Researcher: The target is Programmed cell death protein-like protein from Hexamita inflata.

Target sequence: MYQQQQQQMQQQQQMGALQARFNAIDTDRSGTITVQEIQTAYQQFQFSYQSAKLLLQGISDKAFIDMTNFPLFDQYINSFWTAFSQVGQGMPKINSQQVLQALQMLRFNFDPNILNALVMKYDKDRSGVDFGEFLSICSYLLVVLKLMGKFDPQKRGFLQIDTNGLASLAMWFL

Starting minibinder: MLSKEERVEIFIEKIAENLEEMPDEGNKEIKEIAEEVIKSFKNGKGKKQLSEKELLVLILLFI

This is the structural model for those sequences.
Amino acid sequence: MYQQQQQQMQQQQQMGALQARFNAIDTDRSGTITVQEIQTAYQQFQFSYQSAKLLLQGISDKAFIDMTNFPLFDQYINSFWTAFSQVGQGMPKINSQQVLQALQMLRFNFDPNILNALVMKYDKDRSGVDFGEFLSICSYLLVVLKLMGKFDPQKRGFLQIDTNGLASLAMWFL
Amino acid sequence: MLSKEERVEIFIEKIAENLEEMPDEGNKEIKEIAEEVIKSFKNGKGKKQLSEKELLVLILLFI
């Protein structure tokens, strides 16, 4: 009885906090978060429209995020921020080795040579990777994992792609 | 409106273009993987199996 009341109060507080974080991004109060609203939320990092599109595509099967999948979005963002902050010890930029360490912490278990090439696309001048660039890398990898799940649902290690599947793959990136 | 085949062709041509621009030094394995996958798509219009590594390389070269 008392334990059930404590659980209900904790759930209400958690839902209120989630709603507040959702509302901070859903600036027009439409009940949906669009690619543009994601880009605007991270505009201080010059987060591109394409990166915001990948982030949304990696998390949602819809053209938007709503309260049904916002907890997942929020969980991913918090996890990405935590990993970035830990390897960088609070510094605003991290080097390529720190990026790879953060990706390992997040269980993005991909070929290290390919991950390094991906990191170099976002750190061409070797000045370091800020959180927006790190978020872009994570968005890319989320889409890869989603495509693996879509085209290799039995986890055989290969994607089965016919003409329709290949056209679908192309549409994600055109 | 582009057909499915036209979208695939544009996707593969963009990857091939970016592959040619990628330096050979330090990228030998990535370029070899990309070349084999592009060749497979251009020669075989049907079903294809892609590994996780192959998918990563294709997307890396597209963006």

Modeller: All structures and effects here are computational predictions, with no binding measurements behind them.

Researcher: What does Ile59 to Leu do, in the binder's third helix?

Modeller: The modelled interface improves, and this mutant becomes the parent sequence. Isoleucine touches the target's Tyr140 and Phe173, while leucine keeps only Tyr140, so the contacts don't explain the gain.

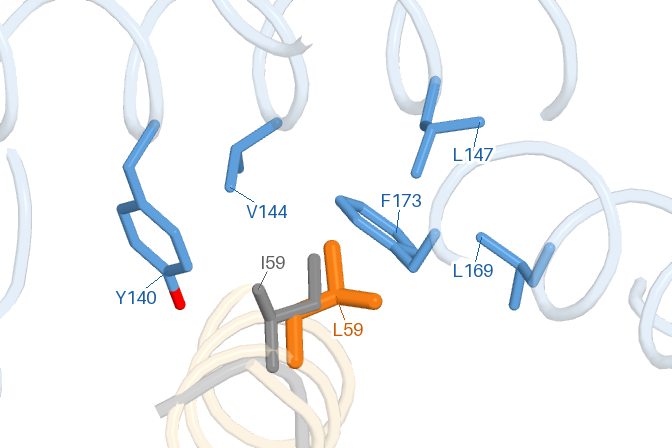
Ile59 to Leu near target Tyr140 and Phe173, with the old side chain gray, the new orange and target residues blue. Here and below, any dashes link polar atoms that lie close in one sampled model; only those that persist from model to model count as bonds in the text.

Researcher: And Gln49 to Lys, in the loop before that helix?

Modeller: It is predicted to diminish binding. Both residues rest against target Phe158, but binder Leu55 loses target Leu147. The added charge finds no partner.

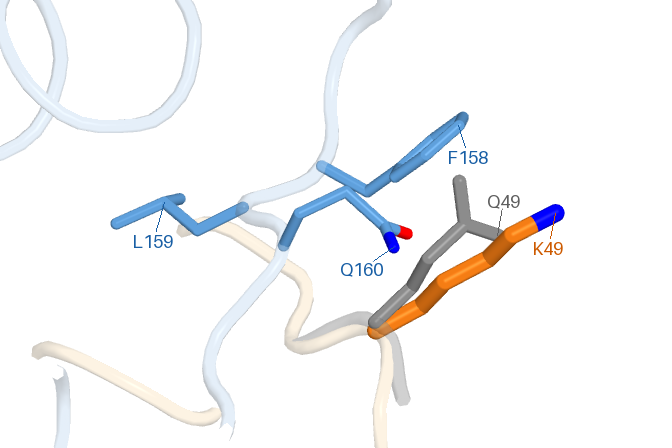
Gln49 to Lys beside target Phe158 and Gln160.

Researcher: What about Phe11 to Gln in the first helix, Leu50 to Asn in the loop and Leu60 to Met in the third helix?

Modeller: The modelled interface deteriorates. Gln11 keeps target Ala170 but loses Leu166. Asn50 adds a hydrogen bond to target Ile161's backbone, while Met60 loses the backbone hydrogen bond to target Lys121. Making two hydrophobic positions polar may be costly, but no swap is isolated.

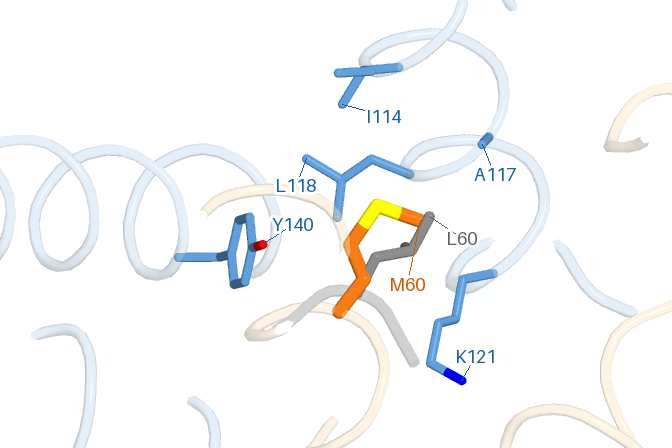
Leu60 to Met near target Ala117, Leu118, Lys121 and Tyr140.

Researcher: Lys53 to Met and Leu55 to Gly in the third helix, with Ile63 to Val at the tail?

Modeller: Together they are predicted to be severely damaging. Met53 cannot keep the salt bridge to target Asp111, Gly55 gives up target Leu147 and Met148, and Val63 loses target Lys121. Any could contribute, and glycine also tends to destabilize helices.

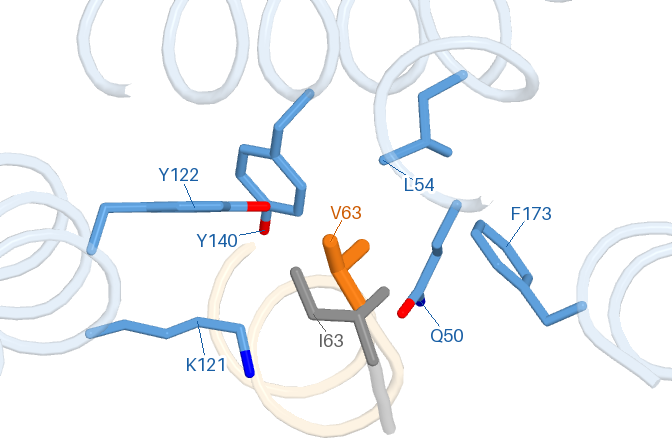
Ile63 to Val near target Lys121, Tyr140 and Phe173.

Researcher: How does Leu50 to Met fare?

Modeller: Predicted binding diminishes. Methionine keeps the backbone hydrogen bond to target Leu159 and adds contact with Ile161. That doesn't explain the decline, though its flexibility may be a cost.

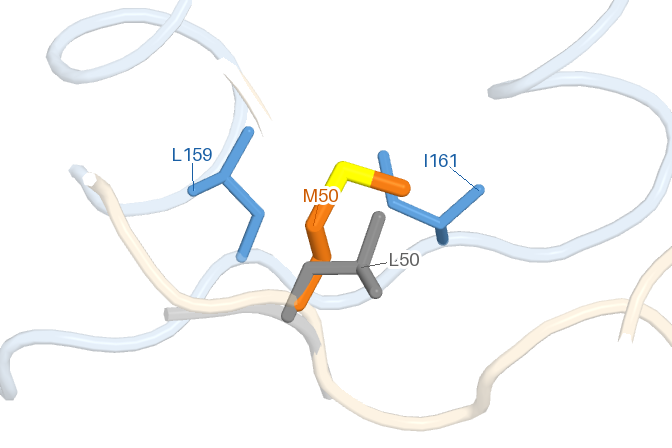
Leu50 to Met beside target Leu159 and Ile161.

Researcher: Take Val8 to Leu in the first helix, with Leu60 to Phe and Ile63 to Glu.

Modeller: That combination is predicted to be damaging. Leu8 reaches target Ala167 and Phe60 adds contact with target Lys121, but Glu63 only grazes Lys121 and Tyr140, where isoleucine sat snugly. Losing that hydrophobic end is one possible cause.

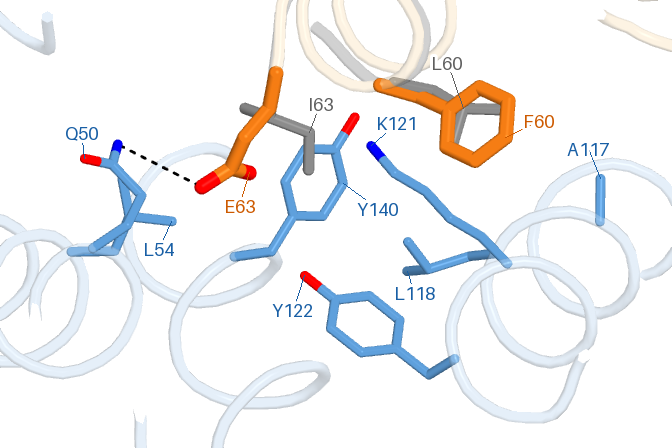
Leu60 to Phe and Ile63 to Glu near target Leu118, Lys121 and Tyr140.

Researcher: Phe41 to Tyr, in the second helix?

Modeller: The swap is predicted to be tolerated, leaving the parent sequence in place. Phenylalanine has no stable target contact, and tyrosine merely brushes target Thr163, so the hydroxyl seems to matter little.

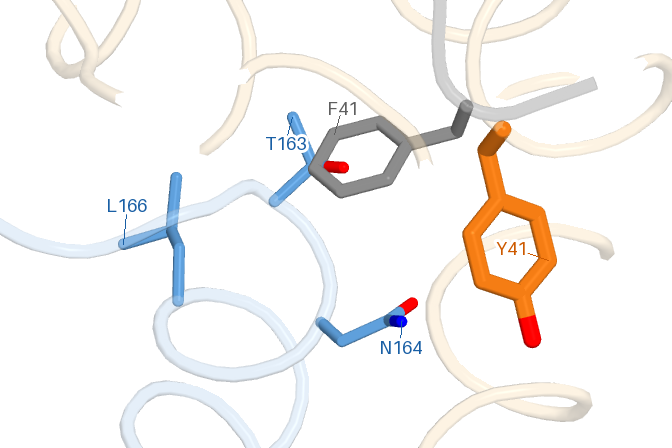
Phe41 to Tyr near target Thr163 and Leu166.

Researcher: What happens with Lys47 to Phe, in the loop?

Modeller: The modelled interface deteriorates. Lysine has no lasting contact, while the ring lies against target Asp162. An acidic neighbour plausibly suits a positive side chain better.

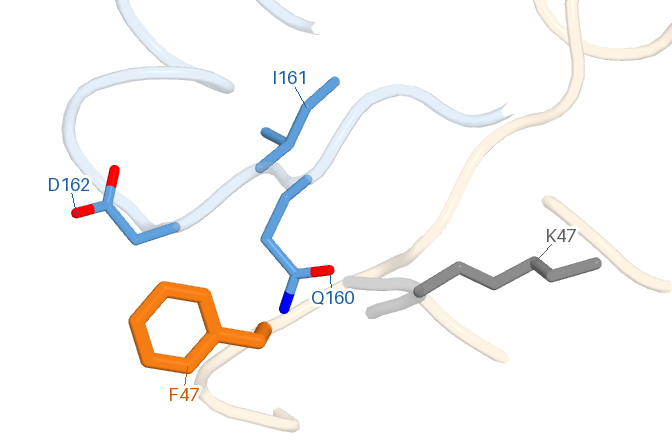
Lys47 to Phe near target Asp162, with the old binder overlaid on the new pose.

Researcher: Glu29 to Asp, in the second helix?

Modeller: This is predicted to diminish binding. The shorter acid no longer sits near the like charge of target Asp111 and only skims Asn113. Relieving repulsion ought to help, so the contacts leave this unexplained.

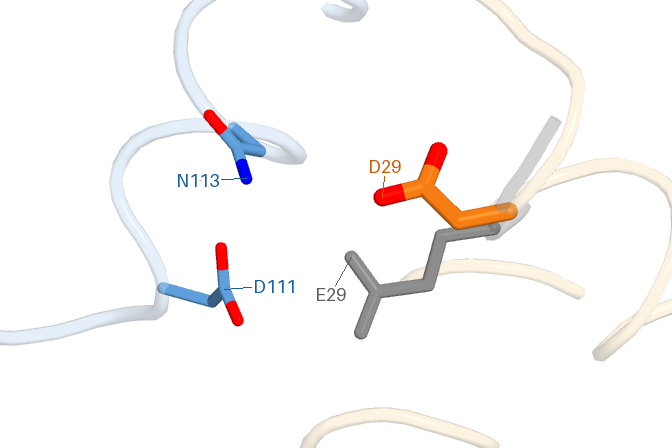
Glu29 to Asp near target Asp111 and Asn113.

Researcher: And Arg7 to Ile, in the first helix?

Modeller: The prediction is that it is damaging. Isoleucine keeps target Met171 and adds Ala167, but binder Leu55 slips off target Leu147 and binder Ile63 off target Lys121. Those distant losses may outweigh the local gain.

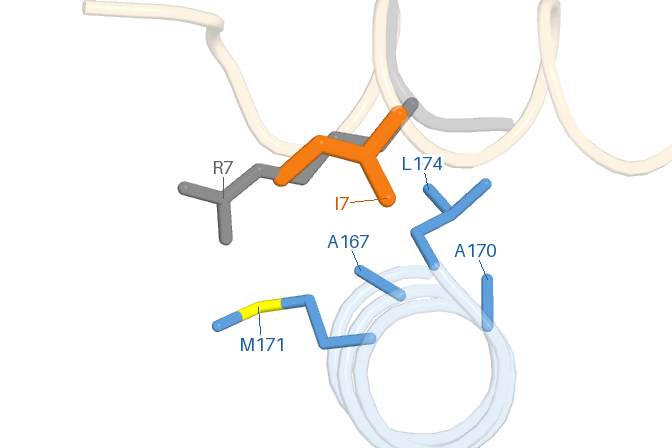
Arg7 to Ile beside target Ala167 and Met171.

Researcher: Leu56 to Tyr, in the third helix?

Modeller: Here the modelled interface deteriorates. Leucine nestles among target Phe110, Ile114, Tyr140 and Val144. Tyrosine trades the side-chain contact with Tyr140 for Met148, and binder Glu52 loses target Phe110, suggesting the ring fits this hydrophobic site less well.

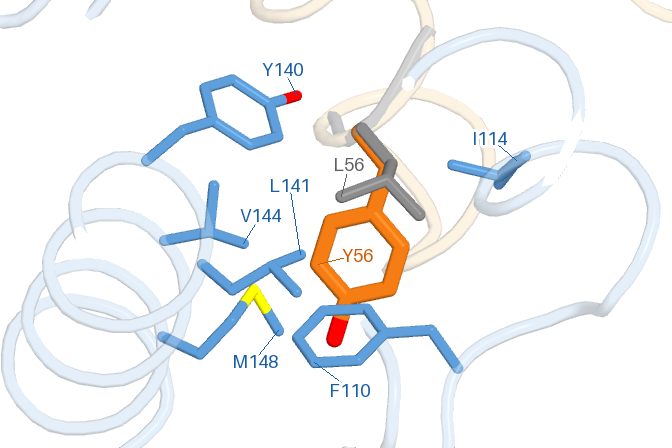
Leu56 to Tyr among target Phe110, Ile114, Tyr140, Val144 and Met148.

Researcher: What of Lys48 to Asn, in the loop?

Modeller: The modelled interface is about as good as before, so the parent sequence stays. A glancing contact with target Ile161 becomes a hydrogen bond between backbones, which needs no particular side chain.

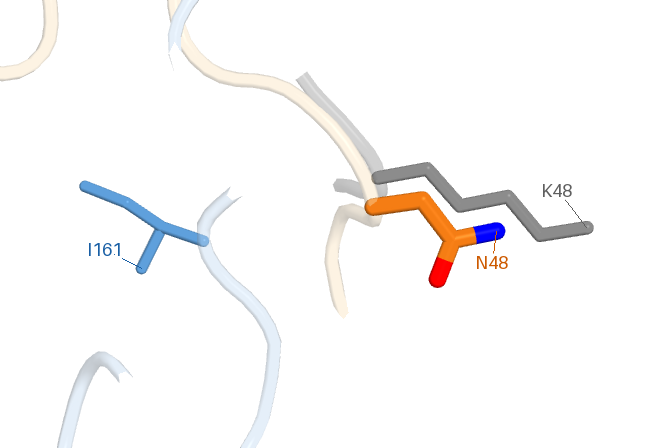
Lys48 to Asn beside target Ile161.

Researcher: Glu52 to Gly, Lys53 to Gln and Leu59 to Asn, all in the third helix?

Modeller: They are predicted to diminish binding sharply, and the binder cannot be placed reliably. The original residues supply contacts with target Phe110, Met148 and Tyr140, plus the Asp111 salt bridge. Removing so much together probably undermines the helix's grip.

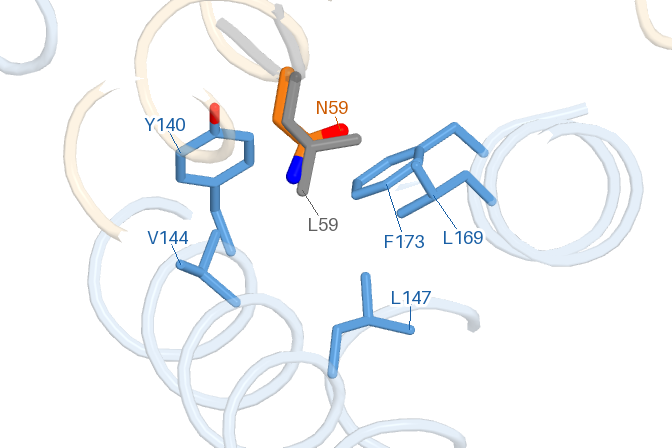
Leu59 to Asn with target Tyr140, Val144 and Phe173.

Researcher: Glu29 to Lys, Gln49 to Leu and Leu59 to Phe?

Modeller: The modelled interface deteriorates greatly. Lys29 finds no steady partner, and Leu49 adds target Gln160. Phe59 reaches beyond target Tyr140 to Val144, Leu147, Leu169 and Phe173, while binder Ile63 loses its hydrogen bond to target Lys121. The ring might crowd the site, but the swaps cannot be separated.

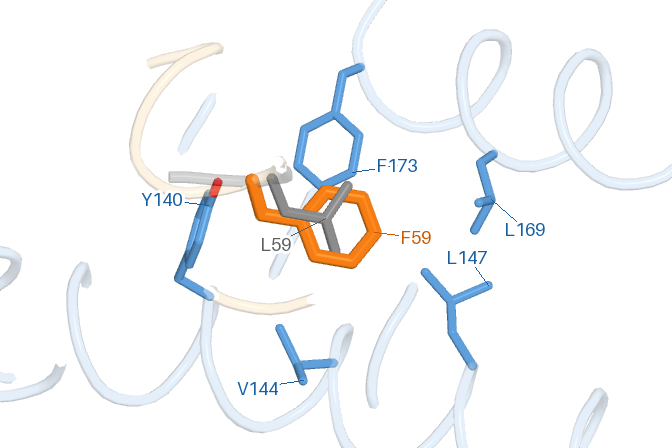
Leu59 to Phe among target Tyr140, Val144, Leu147, Leu169 and Phe173.

Researcher: Ile30 to Val in the second helix, with Phe41 to Tyr and Leu50 to Ile?

Modeller: This mutant is predicted to boost binding greatly and becomes the parent sequence. Val30 retains target Ile114, and Tyr41 has no steady contact. Ile50 now bonds to the backbones of both target Leu159 and Ile161, and lies against Ile161, Asp162 and Leu166. Branching near the backbone favors such extended pairing, making Ile50 a plausible contributor, though it is never tried alone.

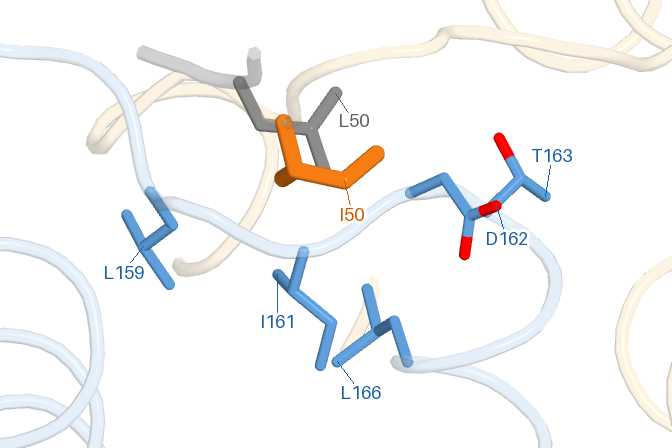
Leu50 to Ile beside target Leu159, Ile161, Asp162 and Leu166.

Researcher: Lys4 to Asp in the first helix, with Met22 to Phe and Ser51 to Thr in loops?

Modeller: The set is predicted to be very damaging. Position 4 remains without steady contact, Phe22 reaches target Ala117, and Thr51 keeps target Phe158. However, binder Lys47 and Ile50 lose backbone hydrogen bonds to target Thr163 and Ile161, so loosened loop pairing may be responsible.

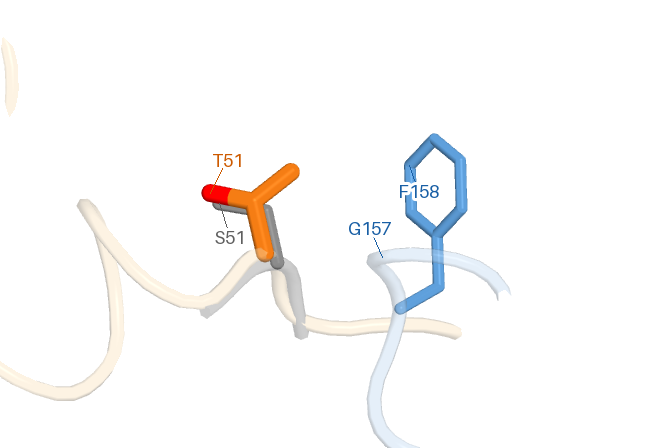
Ser51 to Thr beside target Gly157 and Phe158.

Researcher: How about Glu52 to Asp?

Modeller: It is predicted to be tolerated, without displacing the parent sequence. Either acid touches target Met148, bonds to Gly157 through the backbone and sits near the like charge of Asp152.

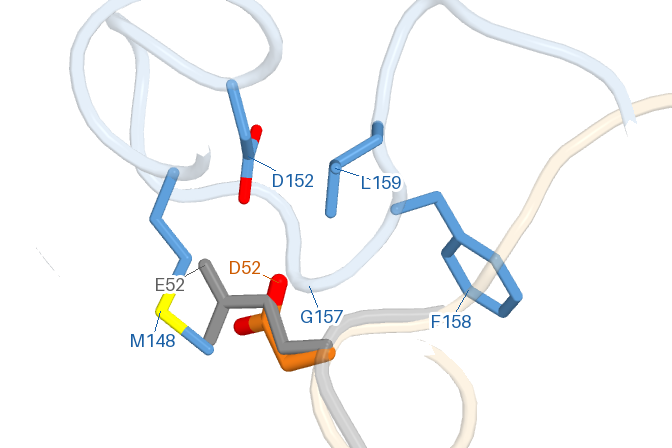
Glu52 to Asp near target Met148, Asp152 and Gly157.

Researcher: Phe62 to Gln, at the end of the third helix?

Modeller: Predicted binding falls steeply. The ring covers target Ala170, Met171 and Leu174, whereas glutamine touches only Phe173, and the binder's first helix loses contacts too. This patch appears to need a large hydrophobic side chain.

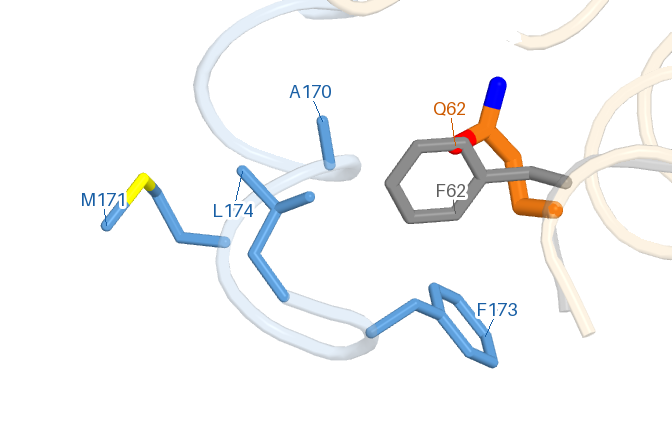
Phe62 to Gln near target Ala170, Met171, Phe173 and Leu174.

Researcher: Which design comes out best?

Modeller: The one carrying Ile30 to Val, Phe41 to Tyr, Leu50 to Ile and Ile59 to Leu. Its modelled interface is confident and greatly improved over the start.

Final sequence: MLSKEERVEIFIEKIAENLEEMPDEGNKEVKEIAEEVIKSYKNGKGKKQISEKELLVLLLLFI

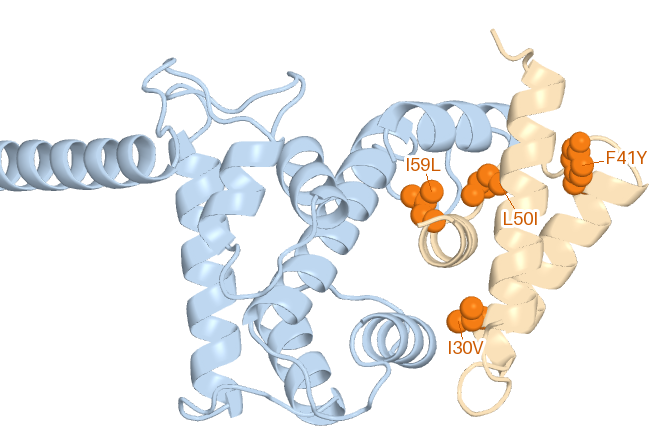
The final complex, with the target pale blue, the binder pale orange and side chains differing from the start as orange spheres.

Researcher: What does this target want from a binder?

Modeller: The predictions favor a hydrophobic third helix, with leucine at 56 against target Phe110, Ile114, Tyr140 and Val144, leucine at 59 against Tyr140, and phenylalanine at 62 over Ala170, Met171 and Leu174. They also favor a loop paired with the target's backbone, with isoleucine at 50 in the best design.

Evidence from combined swaps supports keeping hydrophobic binder residues Phe11, Leu55, Leu60 and Ile63, plus Lys53 for its salt bridge to target Asp111. Binder positions 41, 48 and 52 accept the conservative or polar swaps tried.

The predictions argue against glutamine at 62, aromatic rings at 47 or 56, methionine at 50, and stripping side chains from the third helix. Extra contacts alone are a poor guide, since several mutants gain them and still fare worse.